The target is a type II toxin-antitoxin system RelE/ParE family toxin from Micrococcales, possibly just one domain of it.

Target sequence: MTSEHAEHPEAGAELFAAAERLEEAQPGLGHALFAAVREAISAIERYPDAWPPLTGWEREPVVRAKGTTRFPFRVIYVVNEGVPVILAYAHERQRPGYWRRRYDGILGR

Starting nanobody (VHH), numbered sequentially like the target: QVQLVESGGSLVQPGGSLRLSCAASGRFFGFYSMGWFRQAPGKEREFVAAISLSDGSENYADSAKGRFTLSRDNTKNTVYLQMNSLKPDDTAVYYCAAAPYGGSMRSAPGYAYWGQGTQVTVSS

Predicted complex (target, then binder):
Amino acid sequence: MTSEHAEHPEAGAELFAAAERLEEAQPGLGHALFAAVREAISAIERYPDAWPPLTGWEREPVVRAKGTTRFPFRVIYVVNEGVPVILAYAHERQRPGYWRRRYDGILGR
Amino acid sequence: QVQLVESGGSLVQPGGSLRLSCAASGRFFGFYSMGWFRQAPGKEREFVAAISLSDGSENYADSAKGRFTLSRDNTKNTVYLQMNSLKPDDTAVYYCAAAPYGGSMRSAPGYAYWGQGTQVTVSS
Repeated sequence: MTSEHAEHPEAGAELFAAAERLEEAQPGLGHALFAAVREAISAIERYPDAWPPLTGWEREPVVRAKGTTRFPFRVIYVVNEGVPVILAYAHERQRPGYWRRRYDGILGR
Repeated sequence: QVQLVESGGSLVQPGGSLRLSCAASGRFFGFYSMGWFRQAPGKEREFVAAISLSDGSENYADSAKGRFTLSRDNTKNTVYLQMNSLKPDDTAVYYCAAAPYGGSMRSAPGYAYWGQGTQVTVSS
């Protein structure tokens, strides 16, 4: 069985930047963030509709968030044509919806 | 940021073998999803093979199954694509791609980072 997702390039860049900062602060912490994100993404791939819609975002396709264990990051995603598309790895302190242009870009708008 | 450098592209005869290499920068190599894609002149870029370095899962396009094999060397931050029984239809520029996390993904939009490509030509 092949489980897949797609990822907005800015989301990948965010994750890398966050992991680099954590690793510089404490060796091993960036690797731990990557591991927590992997588990969250695996859960999204397995059950793409199981995770809560974002509060205040009521557009179709619905934007959902899956929290990461141990870290204050959420995986922000949308299911497009049956495939989860990662829009952001959002730190909980970031402005809600800062990834909005990525949503529009994924949908070809 | 991840930088990817492909190497090993060459001219080979039909039936020959070639090994492509993709060296990746960064301290998180063991978490990368690494993919190989190719593009022949006038054609769309197509998936060839992918490996998840965190769990070892592999995925191959139908055109590659049984002929191409992925491998890696963690000490050199490098993945390899061993290509056997090469055919003229395998002629293309081969691109290495990476994502900071993912399985052995077949879809190009899942990869955030791309190399410059290496030319493989299969001709007598």

Every structure and outcome here is computed, not measured, with each effect judged by comparing predicted interfaces.

The first mutant is F31Y, in the binder's CDR1. The starting design, which is the running best for now, cannot be placed reliably on the target, so F31 has no known contacts. The predicted binding outcome for F31Y is a wash. The added hydroxyl leaves the placement uncertain, and the edit is dropped.

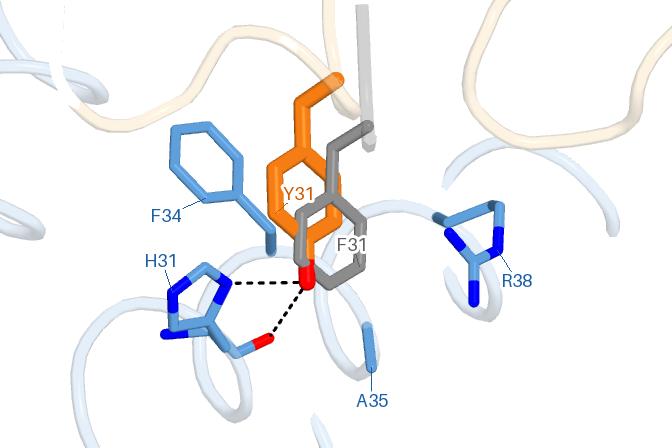
F31Y near target H31, F34, A35 and R38, with the old side chain gray, the new one orange and target residues blue. The close-ups each come from a single predicted structure, whose polar contacts are dashed; the text goes by what most predictions agree on, which may be fewer bonds.

F28M+R106Q replaces a CDR1 aromatic ring and a CDR3 positive charge, neither with an established partner. Predicted binding suffers. This mutant also lacks a dependable pose, so no contact explains the loss and neither edit can be singled out.

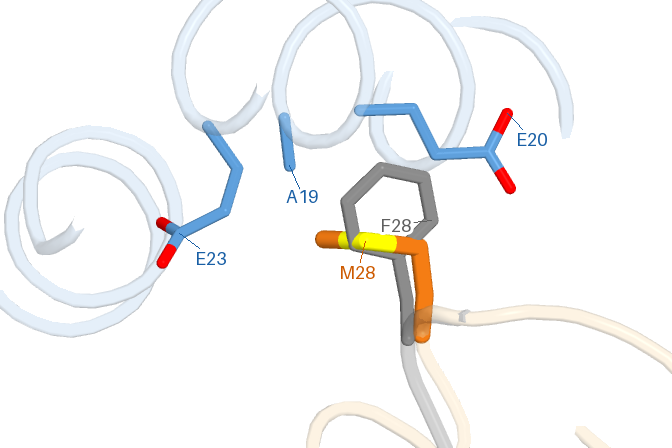
F28M beside target A19, E20 and E23, with the old binder laid onto the new pose.

Y101D puts a short acid in place of a CDR3 tyrosine whose contacts are unknown. Following this edit, predicted binding is reduced. The binding mode remains unresolved, though a negative charge may be unwelcome here. The starting design stays the running best.

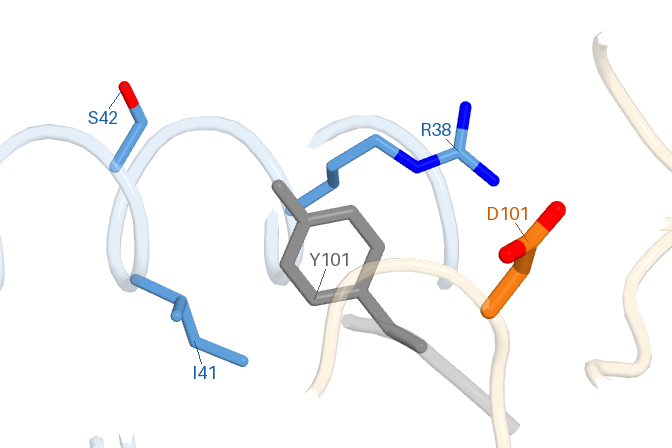
Y101D with target R38, I41 and S42.

F28Y+Y101W enlarges aromatic residues in CDR1 and CDR3, again with no defined contacts to go on. Against the running best, the predicted outcome is a wash. Bigger rings do not settle the nanobody on the target, and neither edit is kept.

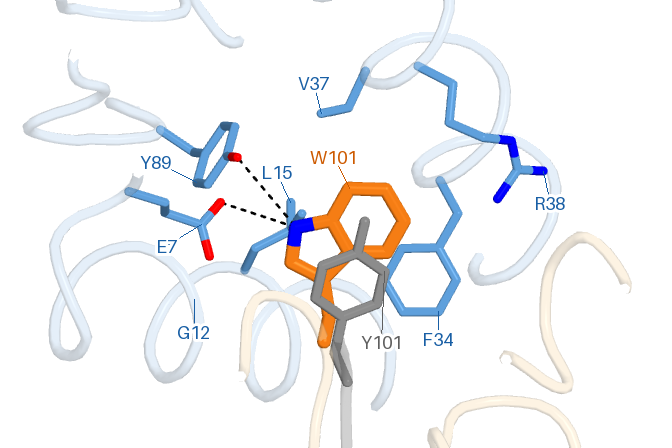
Y101W among target E7, L15, F34, R38 and Y89, with the old binder laid onto the new pose.

Y101T swaps the same unplaced tyrosine for a small, branched residue. Predicted binding improves. A credible pose now appears, with T101 hydrogen bonding to target E7 and Y89 and resting against I41. Threonine offers both a hydroxyl and a methyl group, and probably suits a tight, partly polar site better than a large ring or a charge does. This mutant becomes the running best.

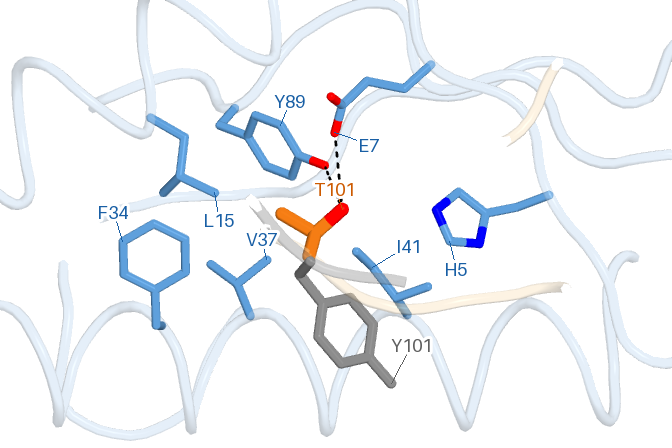
Y101T with target H5, E7, I41 and Y89 among its neighbors.

Next is F28K+S104F. Binder F28 lies across the target's helical residues F16, A19, E20, G30, H31 and F34, while S104 in CDR3 touches target E4. Following these edits, predicted binding is sharply reduced, and the pose is no longer trustworthy. Trading a well-seated ring for lysine is the likelier cause, but the added bulk at 104 may contribute.

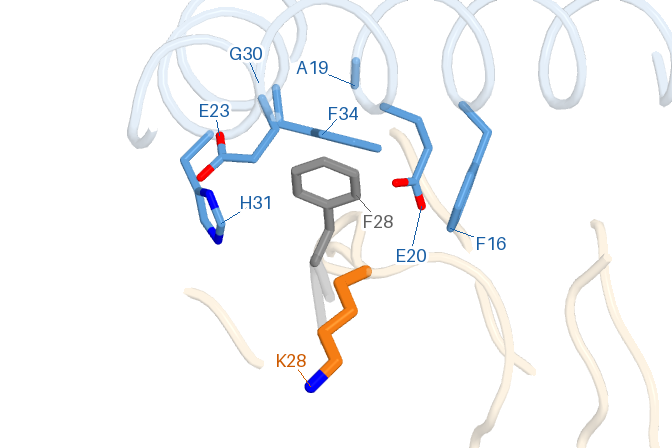
F28K near target F16, A19, H31 and F34, with the mutant laid onto the earlier design's pose.

In M34F+G102S, the binder's M34 (CDR1) has no lasting contact with the target, and G102 (CDR3) hydrogen bonds through its backbone to target H5. The predicted outcome is a loss, with no clear placement remaining. Serine may restrict a loop shape that glycine allows, or phenylalanine may disturb the nanobody's own core. The Y101T design stays the running best.

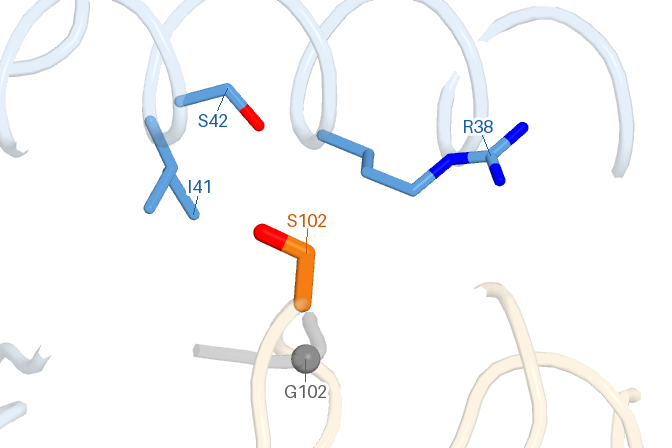
G102S with target R38, I41 and S42.

G30I+F31E changes adjacent CDR1 residues. Binder G30 makes no consistent contact, while F31 sits against target H31, F34 and A35 and hydrogen bonds through its backbone to R38. For this pair, predicted binding improves.

I30 now leans on target H31. E31 stays against H31 and F34, hydrogen bonds to H31 and forms a salt bridge with R38. Elsewhere, binder R27 gives up its bonds to target E24 and H31, and binder S54 trades a hydrogen bond to R38 for simple contact. Pairing with the arginine and covering the histidine plausibly outweigh those losses, though the credit cannot be divided. Both edits enter the running best.

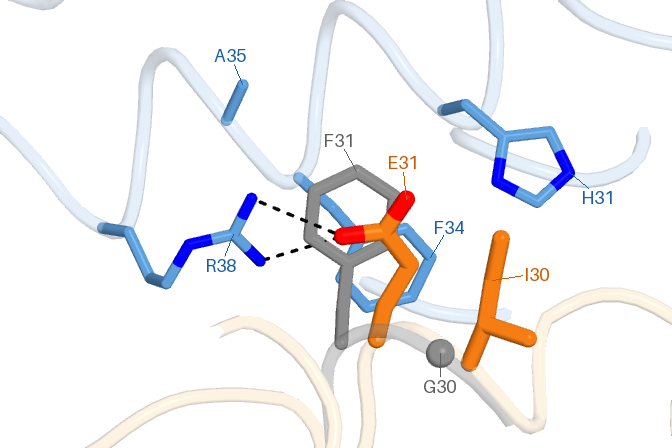
F31E and G30I with target H31, F34, A35 and R38.

F28S+S54P alters the CDR1 ring that contacts target A19, E20, E23, G30, H31 and F34, along with the CDR2 serine beside target R38. Following these edits, predicted binding falls steeply, and the model cannot place the binder with confidence. Serine is probably too small to cover the patch under F28, although proline could also distort CDR2.

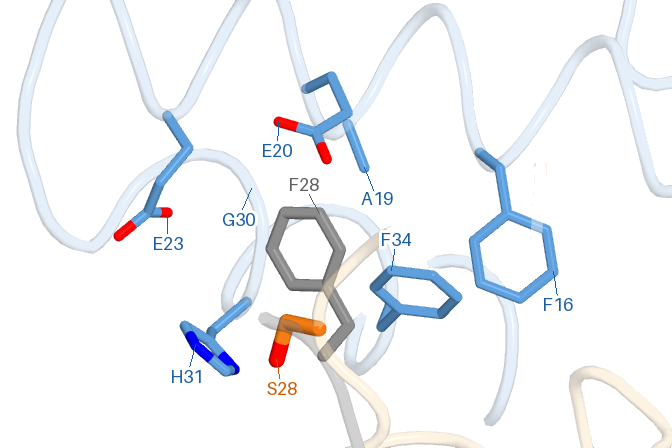
F28S near target A19, E23, H31 and F34, with the mutant laid onto the earlier design's pose.

G110R adds a long, charged side chain where CDR3 only grazes target H5, A6 and E7. The predicted outcome is a large loss, and the pose becomes unreliable. Nearby target acids might seem to invite arginine, but there may be no room for it, or the loop may need glycine's backbone freedom.

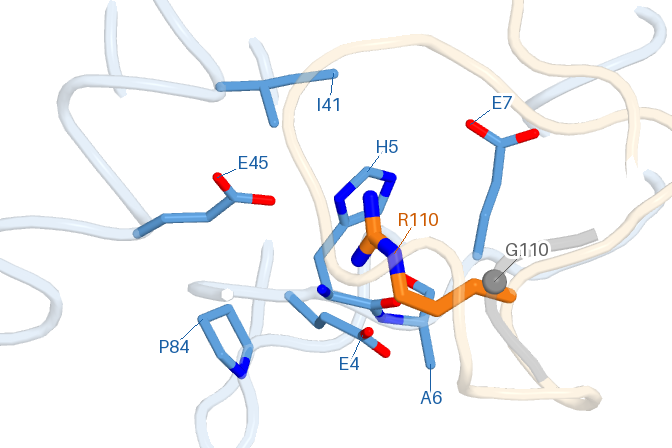
G110R near target E4, H5, A6 and E7, with the mutant laid onto the earlier design's pose.

In R27L+G102A, binder R27 (CDR1) lies against target E20 and E23 and forms a salt bridge with E20, while G102 just brushes target H5 and R38. Predicted binding suffers badly, and no convincing pose survives. Leucine cannot pair with the acids, and alanine may crowd CDR3. Both mutants that replace G102 fare worse, but each carries another edit, so the glycine's role is uncertain.

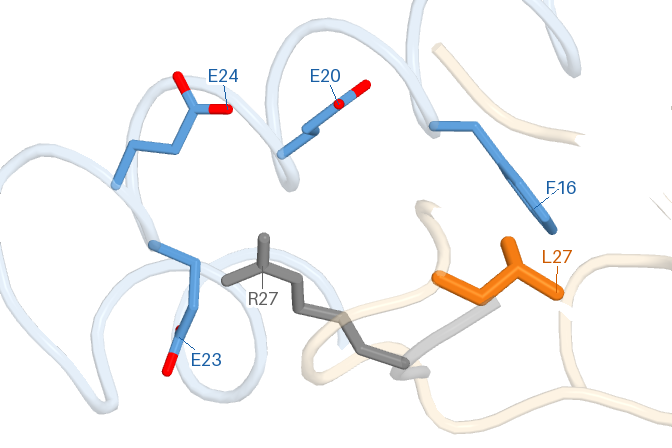
R27L with target F16, E20, E23 and E24.

P100V replaces a CDR3 proline that touches target E7, L15, F16 and F34. Following this edit, predicted binding is essentially unaltered. Valine retains L15 and F34 but not E7 or F16, and binder Y113 also loses touch with F16. Another compact hydrophobic residue apparently serves about as well as proline. The edit is not kept.

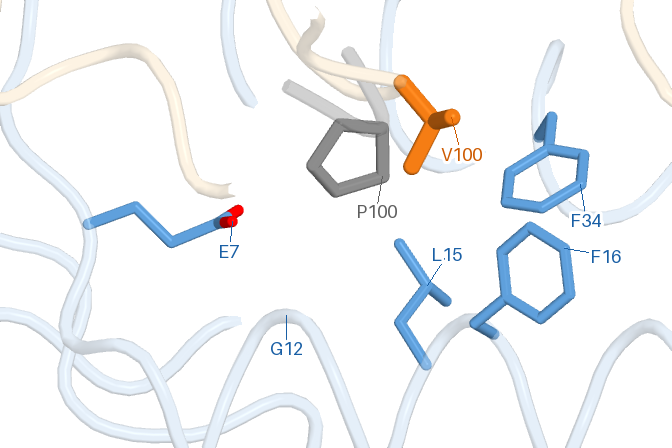
P100V with target E7, G12, L15, F16 and F34.

P100L+M105G changes the same proline and removes a CDR3 methionine that rests on target E4 and H5. The predicted outcome is a wash. L100 reaches target G12, F16 and F34, while G105 merely skims S3. Binder R27 loses its salt bridge, and binder Y32 and Y113 come away from F16. A gain from leucine could be masked by the missing methionine, or both edits could be neutral. The running best is unchanged.

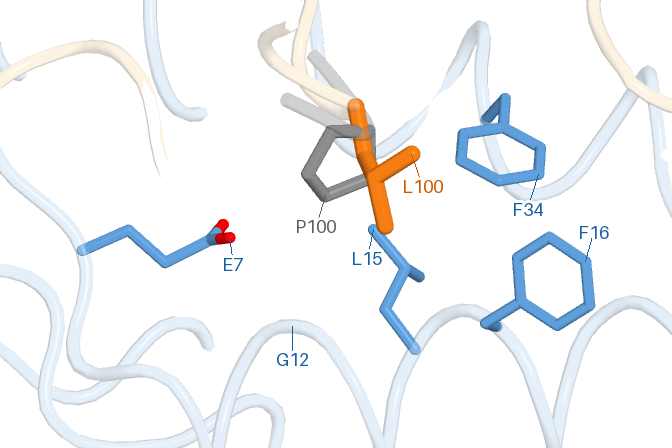
P100L with target E7, G12, L15, F16 and F34.

E31N removes the charge from the CDR1 glutamate that contacts target H31 and F34 and pairs with R38. Predicted binding suffers. Asparagine keeps the hydrogen bond to H31 and the contact with F34, but the salt bridge is gone. Binder S54 and T101 also slip off target R38 and I41, respectively, and a new bond from the G102 backbone to R38 does not compensate. This single edit suggests that glutamate's charge and reach matter, and E31 stays.

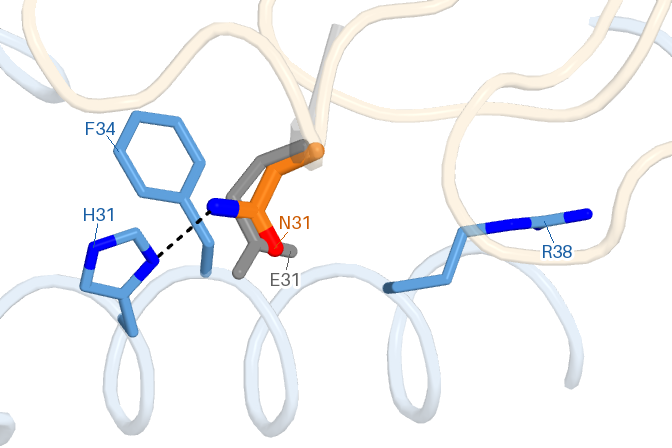
E31N with target H31, F34 and R38.

S54N+T101Q lengthens two polar residues: S54, next to target R38, and T101, now nestled against target V37, R38 and I41. Following these edits, predicted binding is reduced. N54 still touches R38, while Q101 hydrogen bonds to target E7 and keeps I41 but leaves V37 and R38. That is consistent with position 101 preferring a compact side chain, though S54N may share the blame.

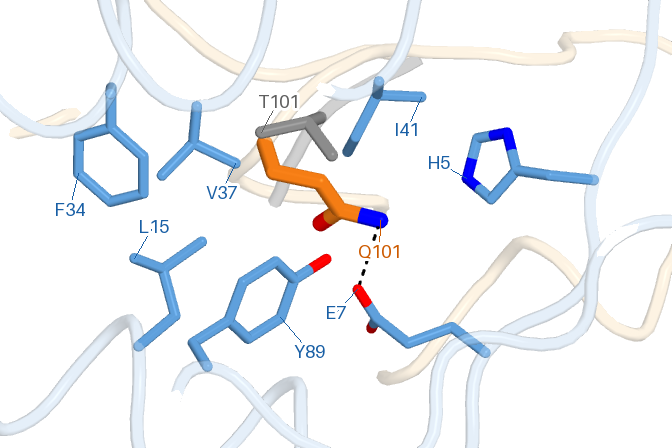
T101Q with target E7, V37, I41 and Y89 among its neighbors.

Y32A trims a CDR1 tyrosine that sits against target F16. The predicted outcome is a loss. Alanine hardly reaches F16, and binder S54 loses contact with target R38. New contacts from binder P100 to target G12, and between the backbones of binder S104 and target H5, do not make up for it. The tyrosine probably helps bury F16 and may also brace the binder's loops, so it is retained.

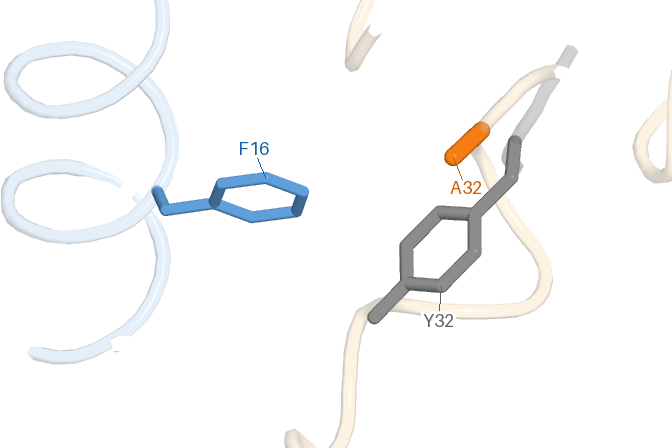
Y32A with target F16.

A112S adds a hydroxyl to a CDR3 alanine in glancing contact with target E7 and P9. Predicted binding improves. Serine itself only brushes E7, so its own contacts do not explain the gain. Elsewhere, framework residue Q1 settles against target A13 and F16, the backbone of binder E31 bonds to R38, and S54 leaves R38. A small shift of the whole nanobody may be responsible. A112S joins the running best.

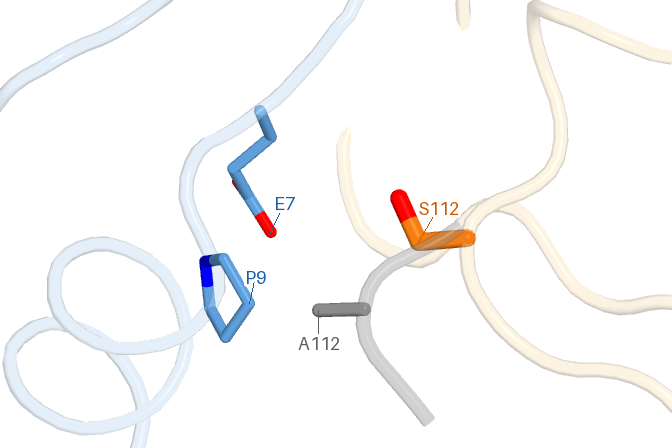
A112S with target E7 and P9.

In P100L+S104L, binder P100 now touches only target F16, while S104 contacts target S3 and E4 and hydrogen bonds to the backbone of S3. Following these edits, predicted binding is enhanced.

L100 spans target F16 and F34, whereas L104 has no persistent partner. Binder T101 and M105 gain contact with target H5, and the R106 backbone bonds to target E4. Binder R27 lets go of E20, and E31 loses its backbone bond to R38. Leucine may fill the space by the two aromatic rings while CDR3 reseats along the target's N-terminal loop. P100L gave no gain alongside M105G, however, so neither edit earns the credit alone. Both are kept.

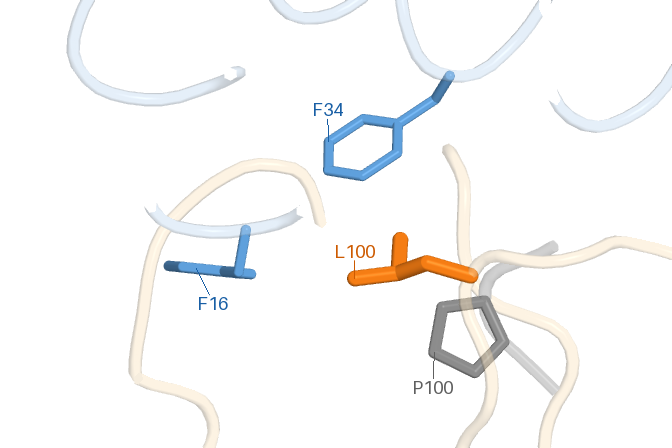
P100L with target F16 and F34.

This last mutant is the best overall. It carries G30I+F31E+P100L+Y101T+S104L+A112S, has a confidently modelled interface and is predicted to bind far better than the starting design.

Final sequence: QVQLVESGGSLVQPGGSLRLSCAASGRFFIEYSMGWFRQAPGKEREFVAAISLSDGSENYADSAKGRFTLSRDNTKNTVYLQMNSLKPDDTAVYYCAAALTGGLMRSAPGYSYWGQGTQVTVSS

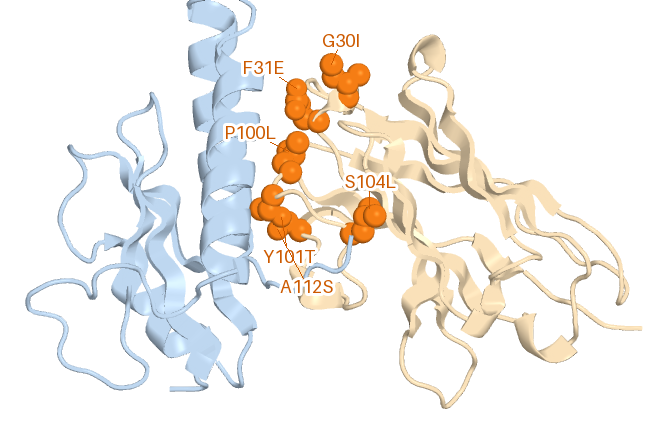
The whole final complex, with the target pale blue, the binder pale orange and side chains that differ from the start as orange spheres.

Against this target, the predictions favor hydrophobic cover for the helical surface around F16 and F34. Binder F28 supplies a broad aromatic contact and L100 an aliphatic one, with Q1 and V2 also meeting F16. Proline and valine are tolerated at 100, and tyrosine is preferred to alanine at 32. Beside that patch, the predictions favor glutamate at binder position 31 to bond with target H31 and R38, accompanied by I30 against H31.

In CDR3, they favor a small, uncharged threonine at 101, which ends up against target I41 and hydrogen bonded to H5. The target's N-terminal loop is held largely by polar contacts: the R106 backbone and S107 bond to E4, and the P109 backbone and S112 bond to E7. Binder M105 lies on E4 and H5, and Y113 bonds to the backbone of target G12.

The predictions argue against arginine at binder position 110, an acid or a large ring at 101, and loss of the charge at 31 or the ring at 32. Replacing G102 or giving up the aromatic ring at 28 also looks risky, although that evidence comes only from paired edits.